Scientist: Which surface does this minibinder cover on its target, segregation and condensation protein B from Gammaproteobacteria?

The target sequence is: MNNSELKLVLEALLMNSTDPLSLDQLEAIFEEWQKPQREQLRAALKELAEDYEDRAIELKLLASGYCIQTRVKYSPWISRLYAERPMKYSRALLETLAIIAYQQPVTRADIEDIRGVAVSSSILKTLVEREWVRIAGHRDIPGKPAVYVTTKTFLDYFNLTSINDLPALQPIKEFIAVAAEQPEEECVE

The 67-residue binder starts as: MEELVKQALEWMKKREPDMDLEFTEKEIRKLAKKLGPRDPAYVAAILMMAAAFLLDGFEVDDDDDDD

Predicted complex (target, then binder):
Amino acid sequence: MNNSELKLVLEALLMNSTDPLSLDQLEAIFEEWQKPQREQLRAALKELAEDYEDRAIELKLLASGYCIQTRVKYSPWISRLYAERPMKYSRALLETLAIIAYQQPVTRADIEDIRGVAVSSSILKTLVEREWVRIAGHRDIPGKPAVYVTTKTFLDYFNLTSINDLPALQPIKEFIAVAAEQPEEECVE
Amino acid sequence: MEELVKQALEWMKKREPDMDLEFTEKEIRKLAKKLGPRDPAYVAAILMMAAAFLLDGFEVDDDDDDD
Repeated sequence: MNNSELKLVLEALLMNSTDPLSLDQLEAIFEEWQKPQREQLRAALKELAEDYEDRAIELKLLASGYCIQTRVKYSPWISRLYAERPMKYSRALLETLAIIAYQQPVTRADIEDIRGVAVSSSILKTLVEREWVRIAGHRDIPGKPAVYVTTKTFLDYFNLTSINDLPALQPIKEFIAVAAEQPEEECVE
Repeated sequence: MEELVKQALEWMKKREPDMDLEFTEKEIRKLAKKLGPRDPAYVAAILMMAAAFLLDGFEVDDDDDDD
């Protein structure tokens, strides 16, 4: 199978799929006698992505694999077509998810320390039920508390390939940095 | 606070440069006002996550009870 034929097969698969397809999944679809090498798959997918540069769709690599999706800039028109209502999430859930995403792995106590208030068990249950967060293990301290991390589903939902695609946190520089670098004041000294 | 809001808005523009962010900016600033003066890293993490939610079409509910 040449690259042009392979590219068209991959396009048909990705257009038909409701979920992202990994390189492993794409490779497994082919019969043994026609199975492409991974480099052939990558090259065909790169060409397909380049074909979409001037189109309303794009080929996107997510944590779970490749997908074809509409470009976000067209969302205003697409939303009106379907008359969709935005999902609403509480501020407490948003804050909890942000802490997990940026400070993972964290326990419930870690989240509460950072937030300054108790964390509702219903919020953690919701995050786990949505599969955005999972329990990665237990910390070896009294109580053996669960340790929370984000999942691939979280990454796919927010169009990320890895947790490192989240923006790096940057501190406020001038006033806070000066205060932190002050010599200690010793009232008795 | 204004610097942290600007960082979130710049990340959104970098990610979606053709998108109209007026509604999104309003929501980010509302959230920042409600957080108040806190640890800058904590505020930054929350604003960045809120930015990601808003780009994906989610809304943040103001009626949530803060513990």

Colleague: It covers a largely hydrophobic patch of target helices, including L94, L97, F154 and F158, mainly with its third helix. A short binder strand also pairs with the target backbone at M87 and Y89. The structures and binding outcomes here are all predictions, with no measurements behind them.

Scientist: Let's compare each trial with the best design so far, the baseline. Suppose D56->R goes into the binder. What happens to binding?

Colleague: It likely improves. In the third helix, aspartate rests against target F158. Arginine keeps that contact and adds a hydrogen bond to the backbone of target Y157, while binder W11 picks up target L166. Arginine's reach and ability to donate hydrogen bonds plausibly explain the gain. This becomes the baseline.

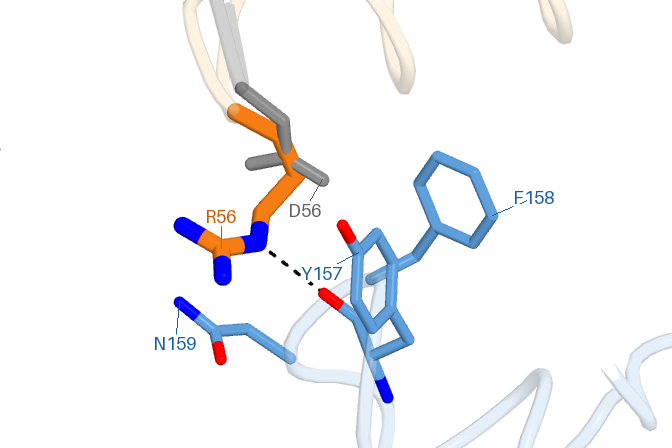
D56->R beside target Y157, F158 and N159, with the old side chain gray, the new one orange and target residues blue. Throughout, dashed lines are the polar contacts of just the one model drawn; the text follows the consensus of the predictions, so the two can differ.

Scientist: I'm thinking about L55->H/E59->W. Worth it?

Colleague: Probably not; binding is predicted to fall, so the baseline stays. Histidine settles against target V72, which leucine only grazes. In the strand, tryptophan keeps glutamate's backbone pairing and its contacts with target P86 and K88. Binder F58 loses target F158, but other contacts form, including a salt bridge from binder D18 to target R71. The contacts don't clearly explain the drop.

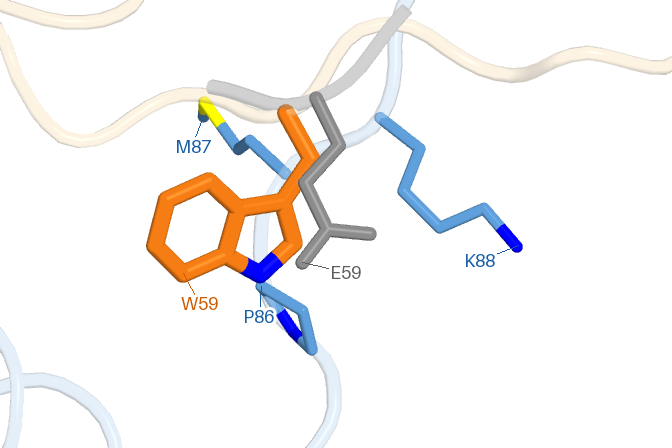
E59->W with target P86, M87 and K88.

Scientist: Is A52->S/E59->K favourable or unfavourable for binding?

Colleague: Unfavourable, by prediction, and neither change is kept. Serine in the third helix meets target F158 more fully than alanine, putting a polar group by a hydrophobic ring. Lysine keeps the strand pairing but loses target K88, which shares its charge. Binder W11 also loses target L166, and binder F58 loses target F158. Either change could be responsible.

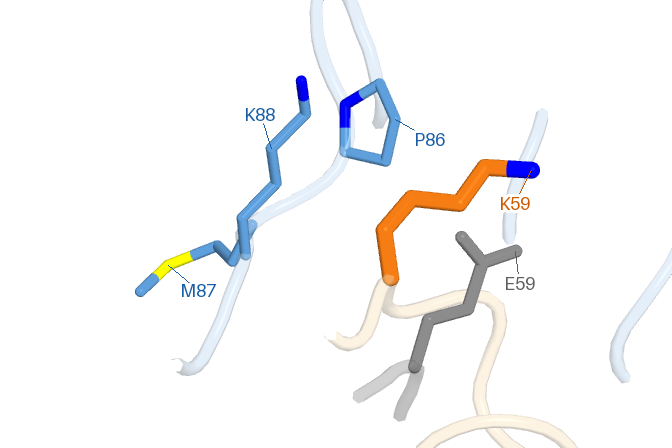
E59->K with target P86, M87 and K88.

Scientist: I need a binder at least as good as the baseline. Does F53->L/E59->T clear that bar?

Colleague: Yes, it roughly matches it in predicted binding, though it doesn't replace it. Binder F53, in the third helix, nestles among target Y89, L93, L94, L97, W132 and F158. Leucine gives up L93, L97 and W132 there but gains Y157. Threonine keeps the strand pairing without touching target P86 or K88. The binder shifts and trades other contacts, which may offset the losses.

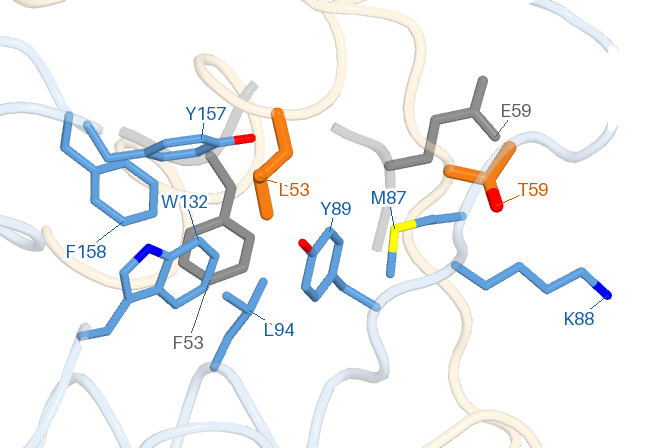
F53->L/E59->T with target M87, K88, Y89, L94, W132, Y157 and F158.

Scientist: Does G57->E/D66->Q strengthen the binder's hold?

Colleague: No, predicted binding gets far weaker, and the pair is dropped. Both positions lie in loops: G57 brushes target P86, and D66 forms a salt bridge with target R91. The variant can't be placed reliably, so its contacts are unknown. Losing glycine's backbone flexibility or aspartate's charge could be the cause.

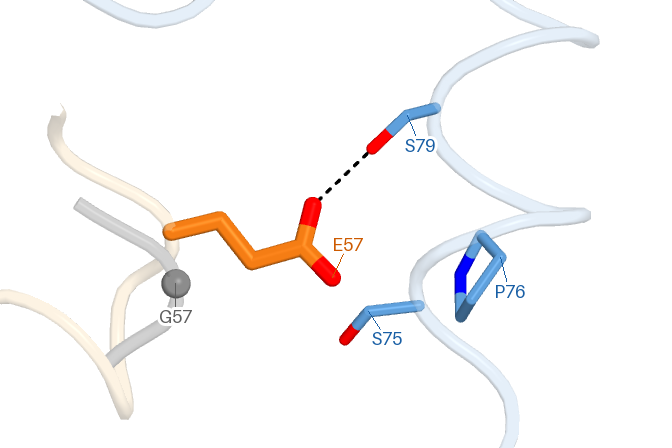
G57->E with target S75, P76 and S79.

Scientist: Is it true that A44->V/A52->K leaves binding unaffected?

Colleague: No, binding is expected to drop, so the baseline stands. Binder A44 skims target L169, whereas valine finds no lasting partner. Lysine at 52 lies more fully against target F158, where its charge may be unwelcome. The binder shifts, and despite new contacts elsewhere, its Y42 loses a hydrogen bond to target E95, its M49 loses target L94, and its F53 loses target L97.

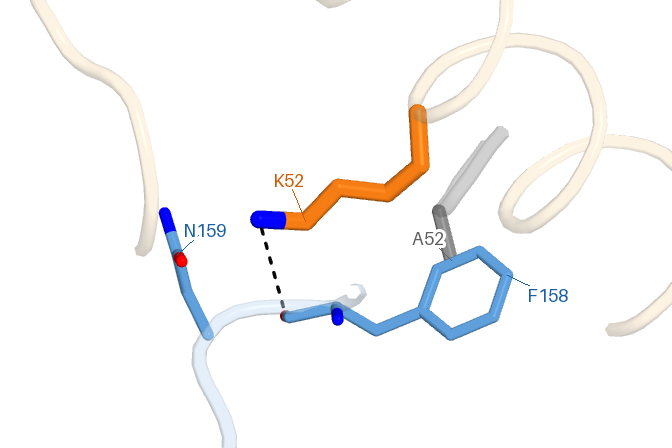
A52->K with target F158 and N159.

Scientist: Suppose the binder carries Y42->T/M49->Q. What happens then?

Colleague: Binding probably weakens greatly, and neither change stays. In the baseline's third helix, Y42 hydrogen-bonds to target E95 and lies against I99, I114 and R115, while M49 sits among target L94, L97, A98 and F154. No dependable bound arrangement emerges for the variant. Threonine may be too short, or glutamine too polar for that patch; this trial can't separate them.

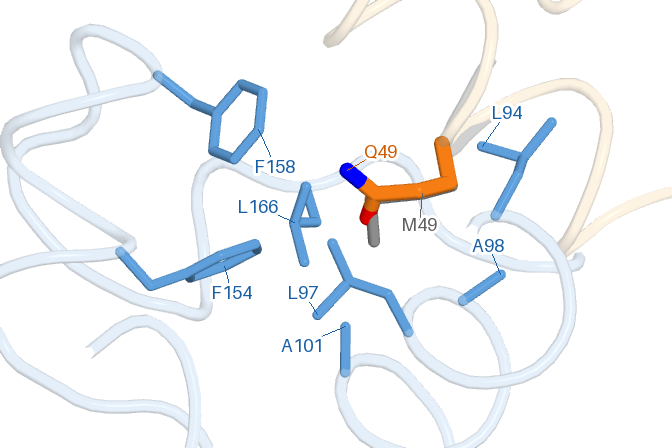
M49->Q with target L94, L97, A98, A101, F154, F158 and L166.

Scientist: How about A52->L/D62->P? Is that worth making?

Colleague: Probably, yes. A gain in binding is predicted. Where alanine hardly reaches target F158, leucine contacts F158, L160 and L166, apparently filling a hydrophobic space. In the loop, D62 has no stable target contact, but proline's backbone hydrogen-bonds to target R91, as does that of binder D61. Proline may steady the end of the strand. Either change could supply the gain, and both enter the baseline.

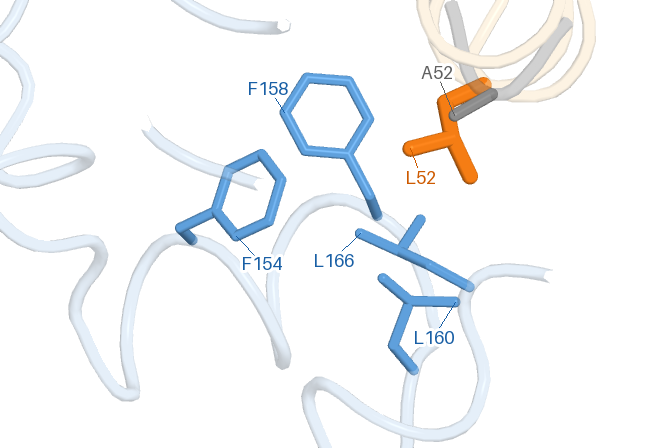
A52->L with target F154, F158, L160 and L166.

Scientist: Tell me whether A41->L/F53->Y is favourable or unfavourable.

Colleague: Strongly unfavourable in the prediction, so it isn't kept. Binder position 41, in the third helix, swaps target F175 for P171. Tyrosine at 53 retains only target Y89 and F158, and the binder's backbone bonds from D61 and P62 to target R91 disappear. The added hydroxyl may be costly to bury among hydrophobic side chains, though the leucine could contribute too.

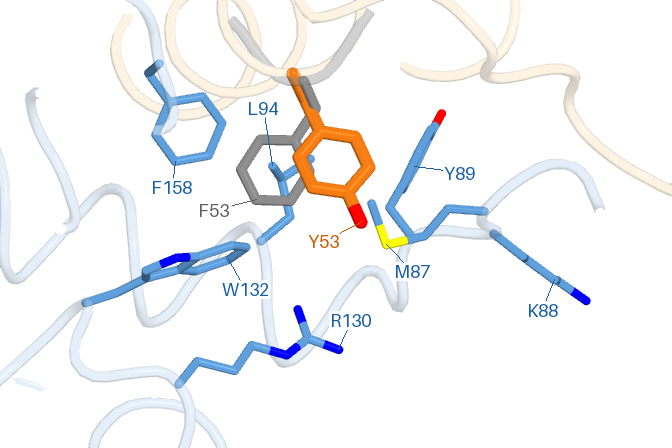
F53->Y with target residues including Y89, L94, W132 and F158.

Scientist: Is D64->Q at least as good as the baseline?

Colleague: Yes, its computed binding is about equal. This loop aspartate only skirts target S90, R91 and A92. Glutamine rests on S90 and makes a backbone-to-backbone hydrogen bond with R91. Those extra contacts bring no evident benefit, and the baseline keeps D64.

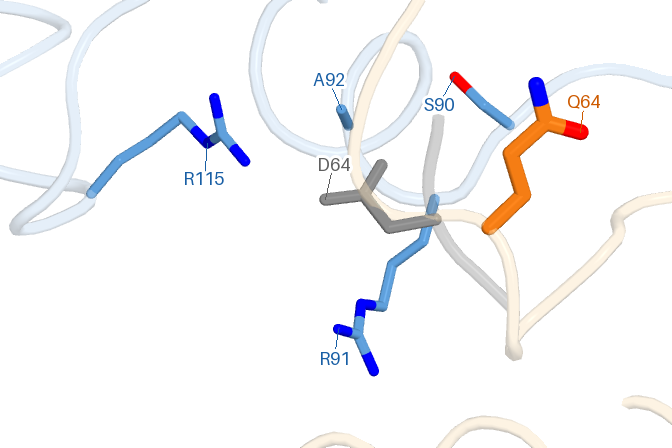
D64->Q with target S90, R91, A92 and R115.

Scientist: Does M48->Y/V60->I tighten the binder's grip on the target?

Colleague: Yes, it is predicted to strengthen binding. In the third helix, tyrosine keeps methionine's contact with target P167 and adds L169. In the strand, isoleucine touches target L94, as valine does. Binder A45 also gains target L169, and binder D61 gains target K88. The larger side chains may cover hydrophobic surface more fully, though their separate effects are unknown. Both join the baseline.

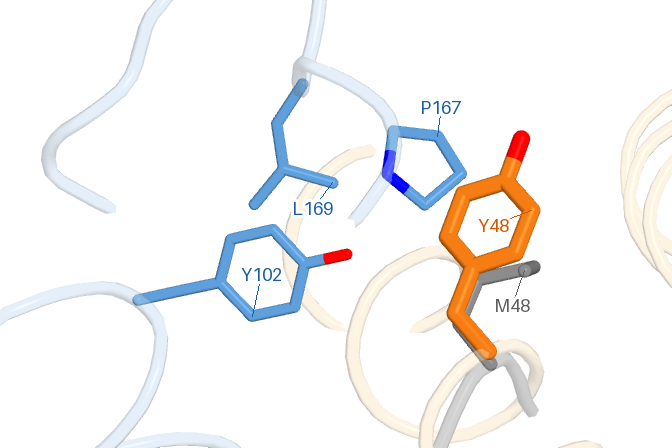
M48->Y with target Y102, P167 and L169.

Scientist: Is it true that F58->L makes no difference to binding?

Colleague: Yes, modelled binding is essentially unaffected. From the loop before the strand, phenylalanine touches target M87, Y89, W132, Y157 and F158. Leucine keeps all but M87, suggesting that a hydrophobic side chain suffices without a ring. The baseline retains F58.

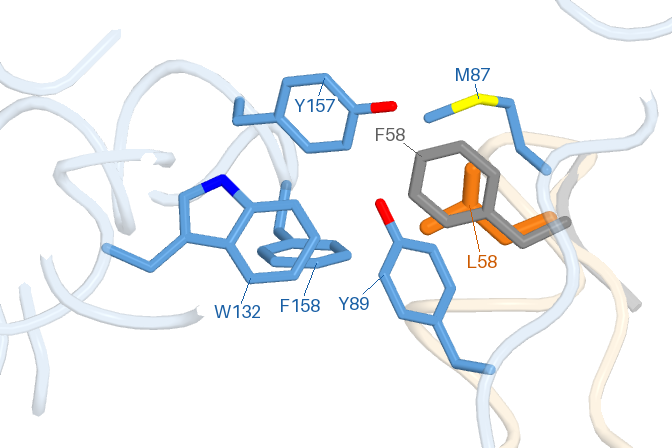
F58->L with target M87, Y89, W132, Y157 and F158.

Scientist: Suppose I46->V/F58->L goes in. What does binding do?

Colleague: It probably changes very little. Valine, though smaller, preserves this helix position's contacts with target L94 and E95, and leucine again loses target M87. New contacts include binder L31 with target L94 and binder L35 with target E95, perhaps making up for the lost bulk. The baseline stays.

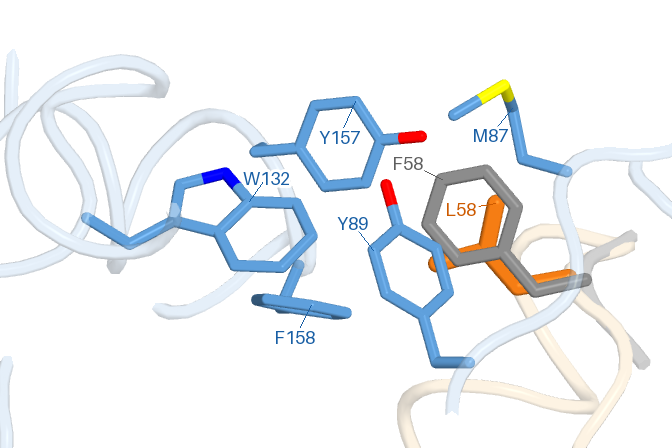
F58->L beside target M87, Y89, W132, Y157 and F158.

Scientist: I'm considering A50->R/F53->H. Worth it?

Colleague: Probably not; predicted binding falls steeply, and the pair is set aside. Arginine in the third helix leans on target L94, which alanine scarcely meets. Histidine holds only target L94 and F158, losing Y89, L93, L97 and W132. As with tyrosine, a more polar ring seems ill suited here, although placing arginine's charge by a hydrophobic patch could also hurt.

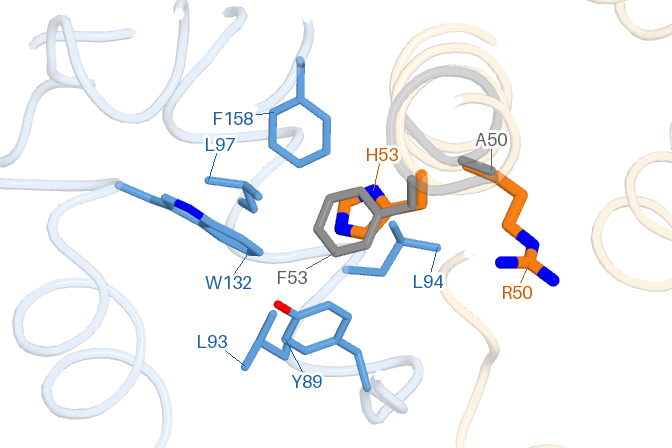
A50->R/F53->H with target Y89, L93, L94, L97, W132 and F158.

Scientist: Would you call M19->K favourable or unfavourable?

Colleague: Neither; the prediction looks neutral. Both side chains reach from a binder loop to target V72, so lysine's hydrocarbon stem may stand in for methionine. The baseline keeps M19.

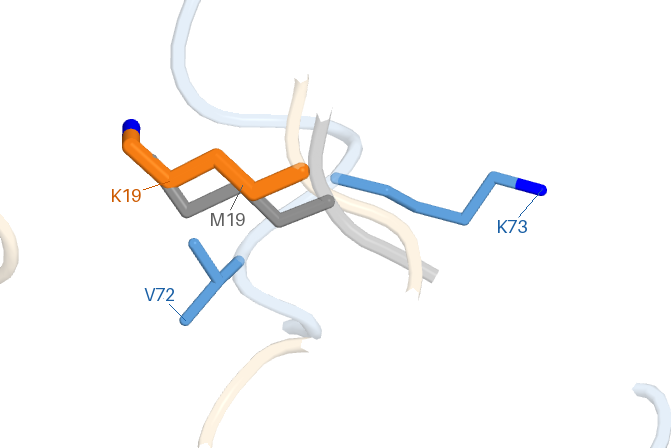
M19->K with target V72 and K73.

Scientist: Which design comes out best overall?

Colleague: The one carrying M48->Y/A52->L/D56->R/V60->I/D62->P. It is predicted to bind far better than the start, and its interface is modelled with confidence.

Its sequence is: MEELVKQALEWMKKREPDMDLEFTEKEIRKLAKKLGPRDPAYVAAILYMAALFLLRGFEIDPDDDDD

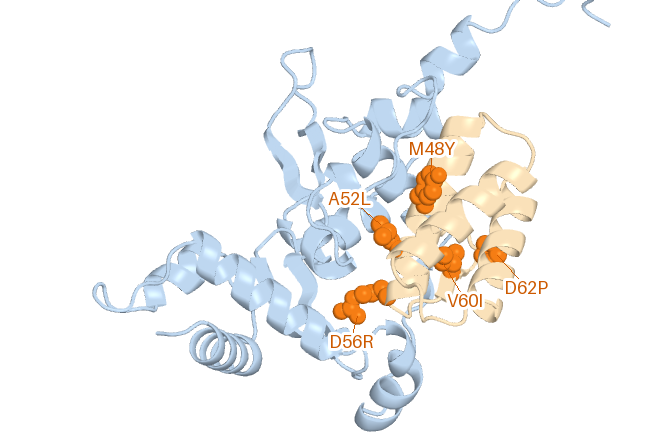
The whole final complex, with the target pale blue, the binder pale orange and side chains that differ from the start as orange spheres.

Scientist: So what does this target want from a binder?

Colleague: The predictions favour a hydrophobic helix face, with binder M49, L52 and F53 covering the patch around target L94, L97 and F158, and binder Y48 reaching target P167 and L169. Around that core, they favour long hydrogen-bond donors: binder Y42 for target E95, and binder R56 for the backbone of target Y157. Only the arginine's benefit is isolated, since the other gains come in pairs.

They also favour backbone pairing along target M87 to R91, with isoleucine at binder position 60 and proline at 62. Binder positions 46 and 58 accept somewhat smaller hydrophobic side chains, while 19 tolerates lysine and 64 glutamine.

The warnings all rest on paired changes, but the predictions argue against shortening binder Y42, replacing G57 and D66 together, or putting more polar side chains at 49, 52 and 53.